Nanobody replacements against a NifU N-terminal domain protein

The target is the NIF system FeS cluster assembly NifU N-terminal domain-containing protein from Campylobacterota.

Target sequence: MENTLNQEIIEHLMHPKNYGPLENPTGVGVGHSEESGEFVIFYLSCEAETLNGVGYATNGCHDTVVLGSMFTEMIKGETLSYAAAAAEKLREKVAQGPAKQQACAQMVLTAFEAAQINQRHRHEGSDEELHAIEIDMKCEVEG

Starting nanobody, numbered sequentially rather than by an antibody scheme: QVQLVESGGGLVQPGRSLRLSCAASGYTFIIIWMAWYRQAPGKQRELVASILGSSIIRYADSVKGRFTISRDNGKNTVYLQMNSLKPEDTAVYYCNVDGSPYWGQGTQVTVSS

The two are predicted to dock like this:
């Protein structure tokens, strides 16, 4: 019987991976909540369909820091297609957990979606520096 | 590594105004989020105001209508205009960028008669 998940979470909490901005991102996205004032910034650097670099920043709680660390570590160096599958897997894992963990994951994943939108807009000739998506984090959690 | 320098604090009477500035140097990245926090003796650091991008602004309830956050276009500088100052605004004021774990020395604001 092995408690590998708890040990993995502790490592990401103590030593968050990929925290901070990238030097020359190809896309920058923000997921934010007007209700809580929390945000996640997601930085990506893609060449073709490969994520050469990933970074994130947040003013959120420890769960958001951990989820950002875990997700960015899963997708760094991978294709965007792989990252989409990783995002769905993360949603499935938190869906059975507390509403707060679901909200934190949604913040991270929405920021990633926004970063990809910003990247597409830049490829289409836009000079926008970021794309932001507001998240409705109002929930009535029983419990 | 980012270096944050807060300035503009001082000793003022209640009802007066101060304008704080924060310059972020050694930072080559586009700053997405800038904020002012404050910390009174014996209390936790609290968010006072933040600006996300150029237009998504939040304030603590205790300062709404009295404080205004702004930033320079094209510069890594954030400002806090503090009007109608009250003794409970007395604190060391810190800025933060992008949720960085690095903090400056802060600037002292003291409001007393």
């Amino acid at each position: 019987m092995e408690n590998t998940l708890n040990q993995e979470i502790i490592e990401h909490l103590m030593h968050p991976k990929n925290y901070g901005p990238l030097e020359n991102p190809t896309g920058v996205g923000v997921g934010h909540s007007e209700e809580s004032g929390e945000f996640v910034i997601f930085y990506l650097s893609c060449e073709a369909e490969t994520l050469n670099g990933v970074g994130y920043a947040t003013n959120g709680c420890h769960d958001t820091v951990v989820l950002g660390s875990m997700f960015t570590e899963m997708i760094k160096g991978e294709t965007l297609s792989y990252a989409a599958a990783a995002a769905e897997k993360l949603r499935e894992k938190v869906a059975q957990g507390p509403a707060k963990q679901q909200a934190c994951a949604q913040m991270v994943l929405t920021a990633f979606e926004a970063a990809q939108i910003n990247q597409r807009h830049r490829h289409e000739g836009s000079d926008e520096e970021l794309h932001a998506i507001e998240i409705d984090m109002k929930c009535e959690v029983e419990g | 590594q980012v270096q944050l320098v807060e300035s503009g604090g001082g000793l003022v009477q209640p009802g007066r105004s101060l304008r704080l500035s924060c310059a972020a140097s050694g930072y080559t990245f586009i700053i997405i989020w800038m904020a002012w926090y404050r910390q009174a003796p014996g209390k936790q650091r609290e968010l006072v105001a933040s600006i996300l991008g150029s237009s998504i602004i939040r304030y603590a309830d205790s300062v709404k209508g009295r404080f205004t956050i702004s930033r320079d276009n094209g510069k890594n500088t954030v400002y806090l205009q503090m009007n109608s100052l009250k003794p409970e605004d007395t604190a060391v004021y810190y800025c933060n960028v992008d949720g960085s774990p690095y903090w400056g020395q802060g600037t002292q604001v003291t409001v007393s008669s």

The binding outcomes here are computed from predicted structures, and nothing is measured.

Problem 1. What does I32S, in CDR1, do to the starting nanobody?

Solution. Predicted affinity falls. I32 rests against target I41, Y43 and L130, whereas the serine variant cannot be placed reliably. A small polar side chain probably covers this hydrophobic patch poorly. The starting sequence remains the working design.

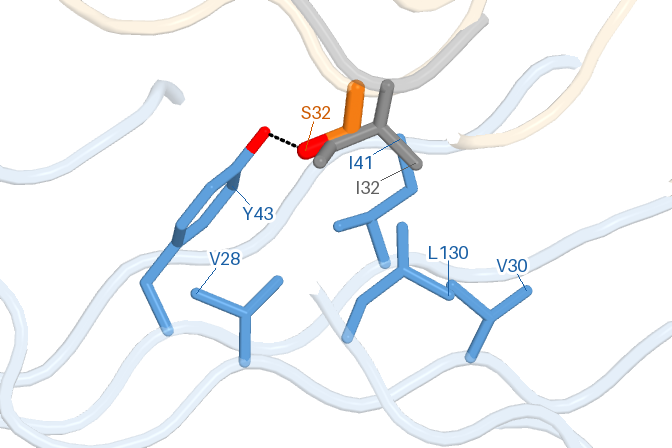
I32S near target I41, Y43 and L130, with the old side chain gray, the new one orange and target residues blue. The close-ups each come from a single predicted structure, whose polar contacts are dashed; the text counts only contacts that most of the models share.

Problem 2. How does T28Y in CDR1 fare together with L52P in CDR2?

Solution. The pair is predicted to destabilize the complex and is dropped. Binder T28 has no consistent partner, but L52 lies against target V30 and H32. The variant's binding geometry is uncertain. Proline may remove that packing or distort the loop, though T28Y could also contribute.

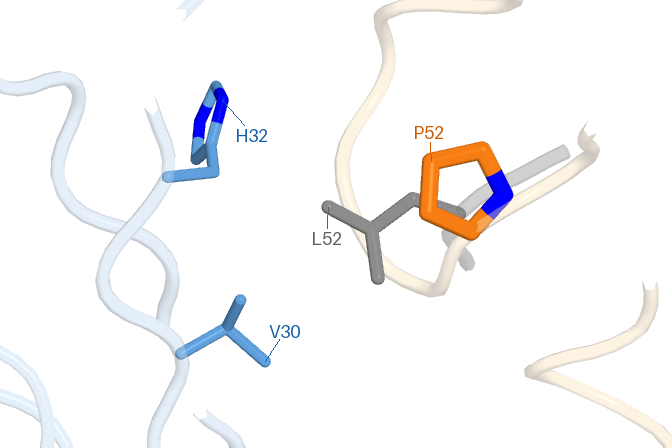
L52P near target V30 and H32, with the variant overlaid on the earlier pose.

Problem 3. What follows from W33F in CDR1?

Solution. The variant is expected to be a stronger binder and becomes the working design. Both rings contact target F39, so the contacts alone do not explain the gain. The smaller phenylalanine may fit more comfortably against that aromatic side chain.

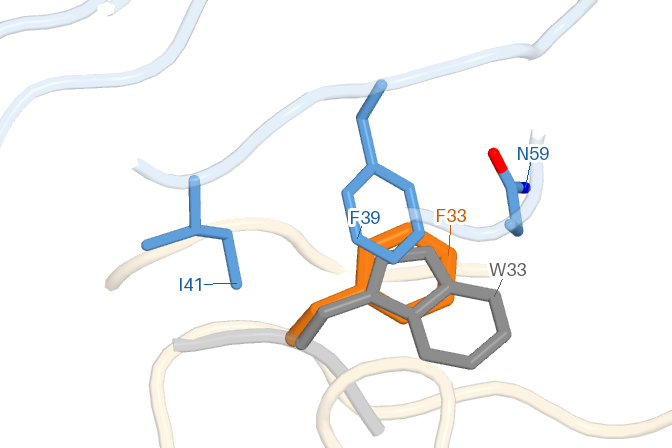
W33F beside target F39, I41 and N59.

Problem 4. What happens with G53S in CDR2 and G99R in CDR3?

Solution. Predicted affinity falls sharply, and both glycines stay. G53 only grazes target L130, while the G99 backbone hydrogen-bonds to target Y19. No dependable arrangement emerges for the variant. Added side chains may crowd the interface or disfavor loop shapes that glycine allows.

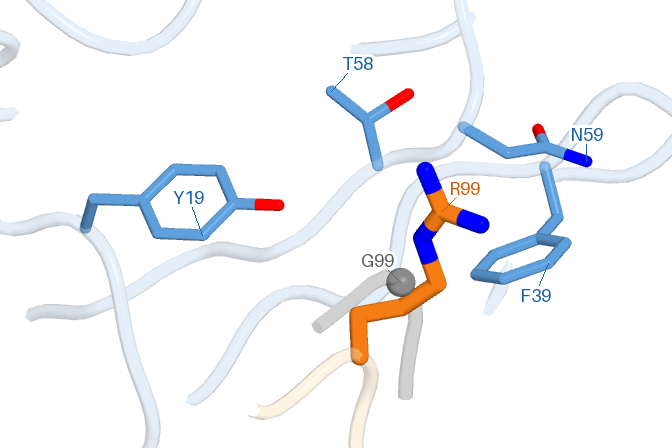
G99R among target Y19, F39, T58 and N59.

Problem 5. How does the working design respond to F33N with I56T in CDR2?

Solution. A much weaker binder is expected, so neither is kept. F33 meets target F39, and I56 lightly brushes target H32 and A132. The new contacts are uncertain, but trading a nonpolar ring for a polar amide beside target F39 is a plausible cost.

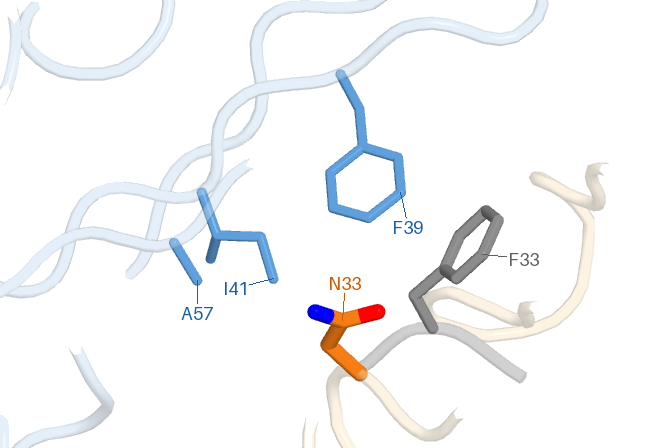
F33N near target F39, I41 and A57.

Problem 6. What is the effect of I56M and R58T, both in CDR2?

Solution. They are predicted to destabilize the complex and are set aside. I56 makes only glancing contact, whereas R58 hydrogen-bonds to the backbone of target E34 and lies along target E34 and G37. Threonine may be too short to reach this loop, although the variant has no trustworthy placement to show it.

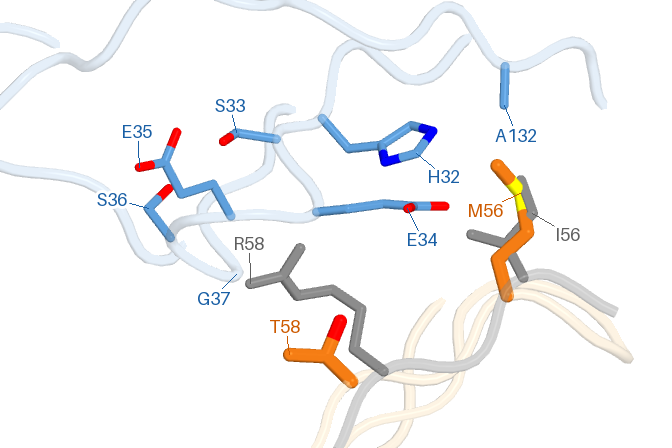
R58T and I56M with target H32, the E34 to G37 loop and A132.

Problem 7. What comes of combining F29L in CDR1 with R58Y?

Solution. Predicted affinity rises greatly, and both enter the working design. L29 keeps phenylalanine's contacts with target P21 and E23 but loses target L22. Y58 gives up arginine's hydrogen bond and lies against target E35, S36 and G37, suggesting that a flat ring suits this loop. Elsewhere, binder F33 gains target V30 and I41, binder L47 gains target G37, and binder L52 leaves target H32. Neither replacement can be credited alone.

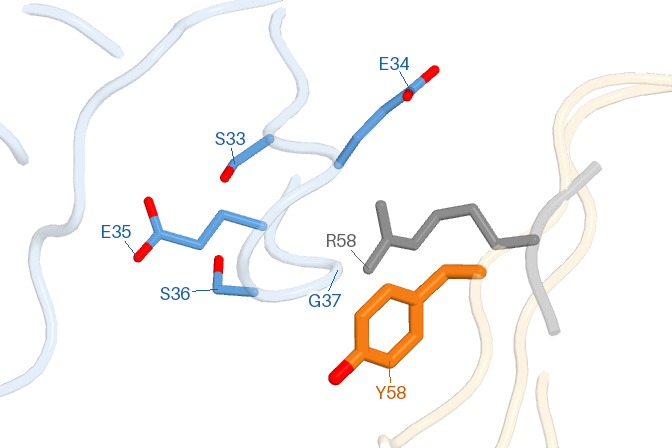
R58Y alongside target E34, E35, S36 and G37.

Problem 8. Where does F33W lead when paired with D98F in CDR3?

Solution. The pair is predicted to destabilize the complex severely and is discarded. Beforehand, F33 touches target V30, F39 and I41, and D98 also touches target I41. The variant's position is unresolved, but two enlarged side chains may compete for room. Step 3 already favors phenylalanine over tryptophan at binder position 33.

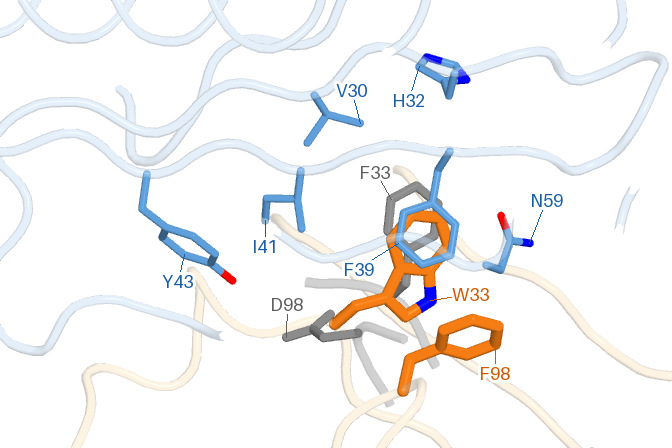
F33W and D98F near target V30, F39 and I41.

Problem 9. How do D98W and G99H affect the complex?

Solution. Predicted affinity drops steeply, leaving the working design unchanged. D98 contacts target I41 and G99 bonds through its backbone to target Y19, while their successors cannot be located with confidence. This part of CDR3 may lack space for two rings.

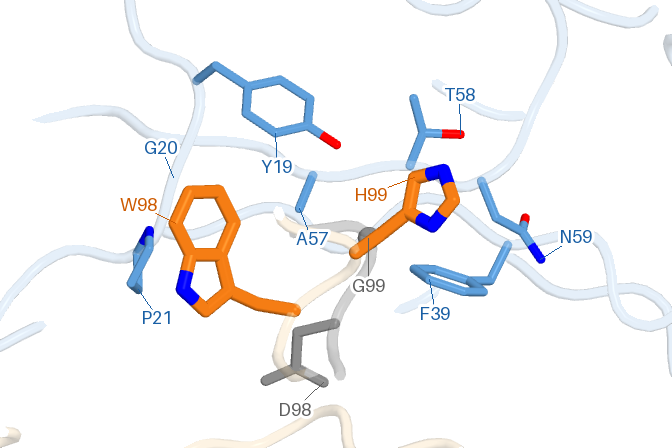
D98W and G99H near target Y19, F39 and N59.

Problem 10. What results from Y58W together with G99N?

Solution. The variant is expected to be a far weaker binder and is not retained. W58 trades target E35 for E34, where it adds a hydrogen bond to the backbone. N99 keeps the backbone bond to target Y19, adds bonds to target Y19 and T58, and touches target F39, T58 and N59. Binder L52 gains target I41, but binder D98 loses it and binder F33 loses target V30. The extra contacts do not explain the result, and may come with strain or the cost of burying polar groups.

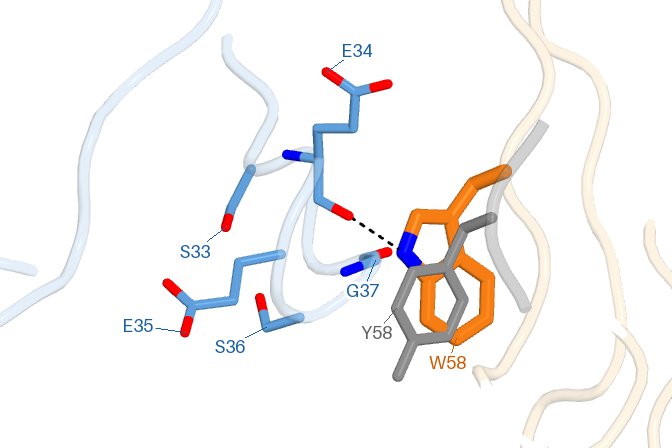
Y58W beside target E34, E35, S36 and G37.

Problem 11. What do I30R and F33V, both in CDR1, bring about?

Solution. They are predicted to stabilize the complex and join the working design. R30 preserves isoleucine's contact with target E129 and adds a salt bridge to it. V33 retains target F39 but no longer reaches target V30 or I41, while binder L52 regains target H32. Charge pairing is a plausible benefit, but this step does not separate the two replacements.

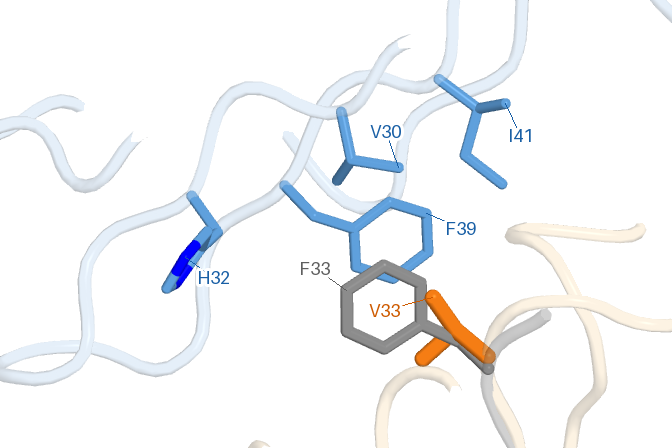
F33V with target V30, H32, F39 and I41.

Problem 12. How does a variant with L29K and R30H compare?

Solution. Predicted affinity is about the same, so L29 and R30 stay. K29 keeps target P21 and E23, adds target L22 and forms a salt bridge with target E23. H30 offers target E129 a hydrogen bond in place of arginine's packing and salt bridge. Gaining one charge pair may offset losing the other.

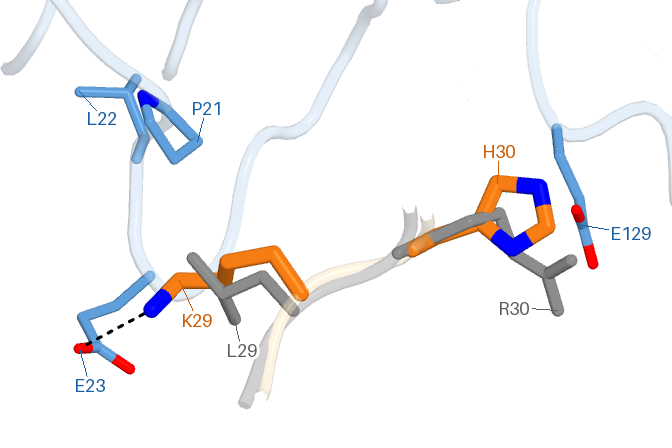
L29K and R30H near target P21, L22, E23 and E129.

Problem 13. What happens when I32L accompanies G99M?

Solution. A much weaker binder is expected, and both are dropped. L32 keeps target Y43 but exchanges target I41 and L130 for V28 and E129. M99 touches target F39, A57, T58 and N59 but lacks glycine's backbone bond to target Y19. Among other shifts, binder D98 loses target I41. The new contacts apparently fail to make up for those surrendered.

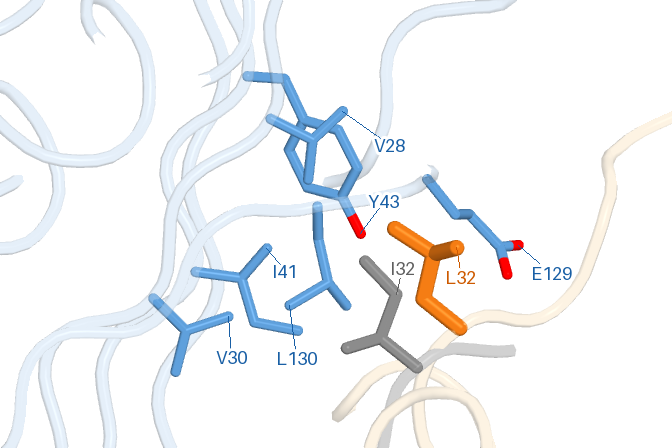
I32L among target V28, I41, Y43, E129 and L130.

Problem 14. What is the outcome of I32V with L52Y?

Solution. Predicted affinity falls, so I32 and L52 remain. V32 holds target I41 and Y43 but swaps target L130 for V28. Y52 keeps target V30 and H32 and adds target F39. Meanwhile, binder R30 loses its packing against target E129, and binder I56 loses target H32. A shorter side chain at one site and a bulkier one at the other may unsettle their neighbors.

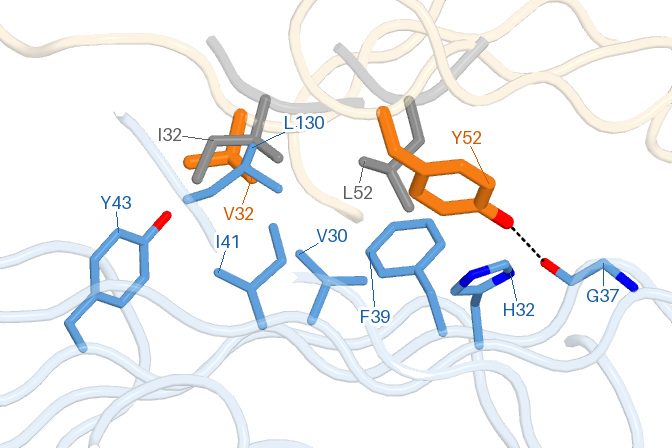
L52Y and I32V with target V30, H32, F39, I41, Y43 and L130.

Problem 15. How do Y58F and D98I fare together?

Solution. They are predicted to destabilize the complex greatly and are not carried forward. F58 retains only target G37, losing target E35 and S36, and I98 meets target F39 instead of I41. The nanobody shifts, bringing its I31 to target Y43 and E129 while pulling its L29 off target P21 and E23. The tyrosine hydroxyl, the aspartate or both may help set the orientation.

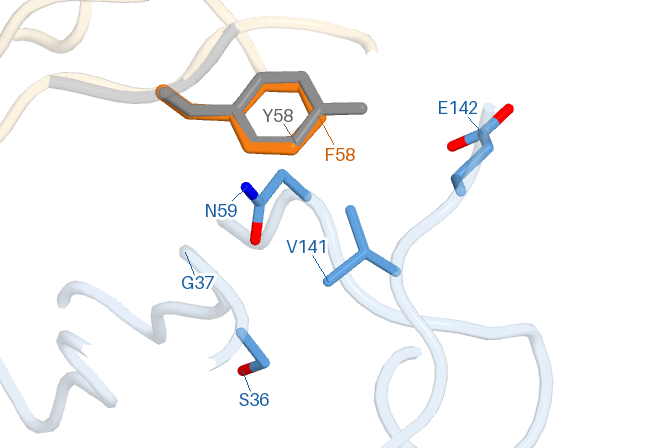
Y58F near target S36 and G37, with the old binder overlaid on the new pose.

Problem 16. What does L29Y do alone?

Solution. Predicted affinity is essentially unchanged, and the working design keeps leucine. Y29 contacts target P21 but loses target E23, and binder I32 loses target Y43. Binder position 29 appears tolerant, perhaps because quite different side chains can all lean on the target's proline.

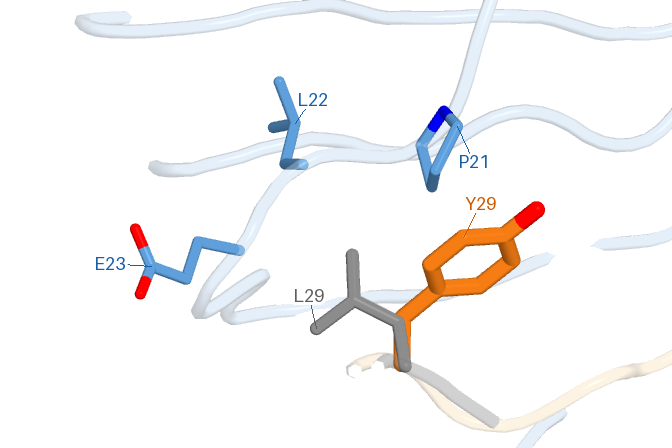
L29Y beside target P21, L22 and E23.

Problem 17. What follows from R30Y combined with I32W?

Solution. The variant is expected to be a weaker binder and is set aside. Y30 has no stable partner, so the salt bridge to target E129 disappears, although binder S54 now hydrogen-bonds to that glutamate. W32 keeps isoleucine's partners and adds target V28 and E129, while binder I56 and D98 lose target H32 and I41, respectively. The lost charge pair, the larger ring or both may be responsible.

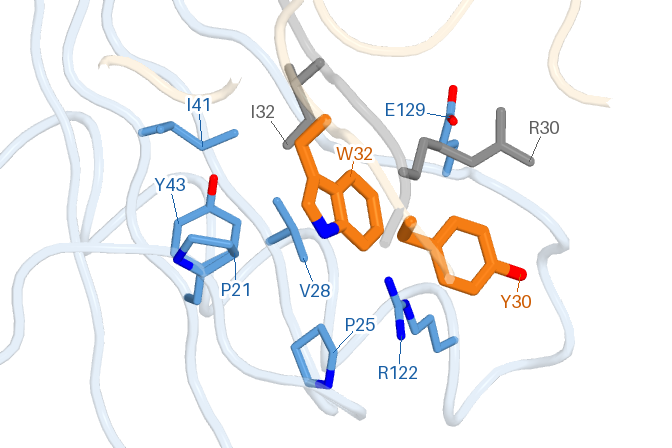
I32W and R30Y near target V28, I41, Y43 and E129.

The best design overall comes from step 11. It carries F29L, I30R, W33V and R58Y relative to the start and is expected to be a far stronger binder, with a confidently modelled interface.

Final sequence: QVQLVESGGGLVQPGRSLRLSCAASGYTLRIIVMAWYRQAPGKQRELVASILGSSIIYYADSVKGRFTISRDNGKNTVYLQMNSLKPEDTAVYYCNVDGSPYWGQGTQVTVSS

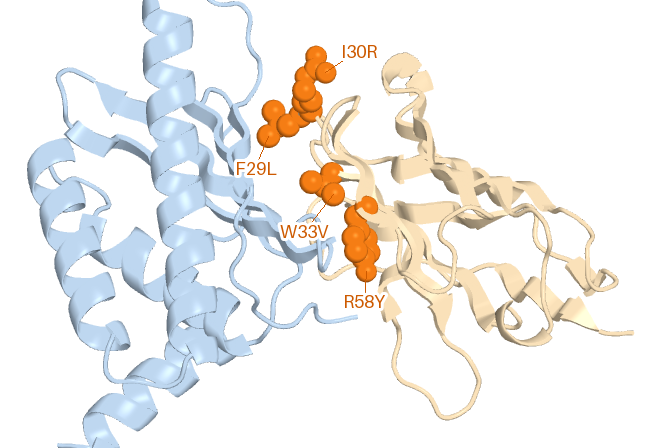
The final complex, with the target pale blue, the binder pale orange and side chains that differ from the start as orange spheres.

Against this target, the predictions favor moderately sized nonpolar side chains over the strands: binder I32 on target I41, Y43 and L130, binder V33 on target F39, and binder L52 on target V30 and H32. Phenylalanine also serves at binder position 33, where it is preferred to tryptophan. At the target's loops, they favor binder Y58 along target E35 to G37 and a positive binder R30 opposite target E129, though each arrives with another replacement. Binder position 29 accepts varied side chains against target P21. In CDR3 they favor compact residues, with D98 at target I41 and the G99 backbone bonded to target Y19. The binder's framework completes the interface, with Y37 and R45 at target G143 and L47 at target G37 and V141.

The predictions argue against replacing binder I32, even conservatively, and especially against replacing binder D98 or G99, although that evidence comes mostly from paired replacements. They also caution against adding bulk merely to make contacts, since several variants reach new target residues while predicted affinity falls.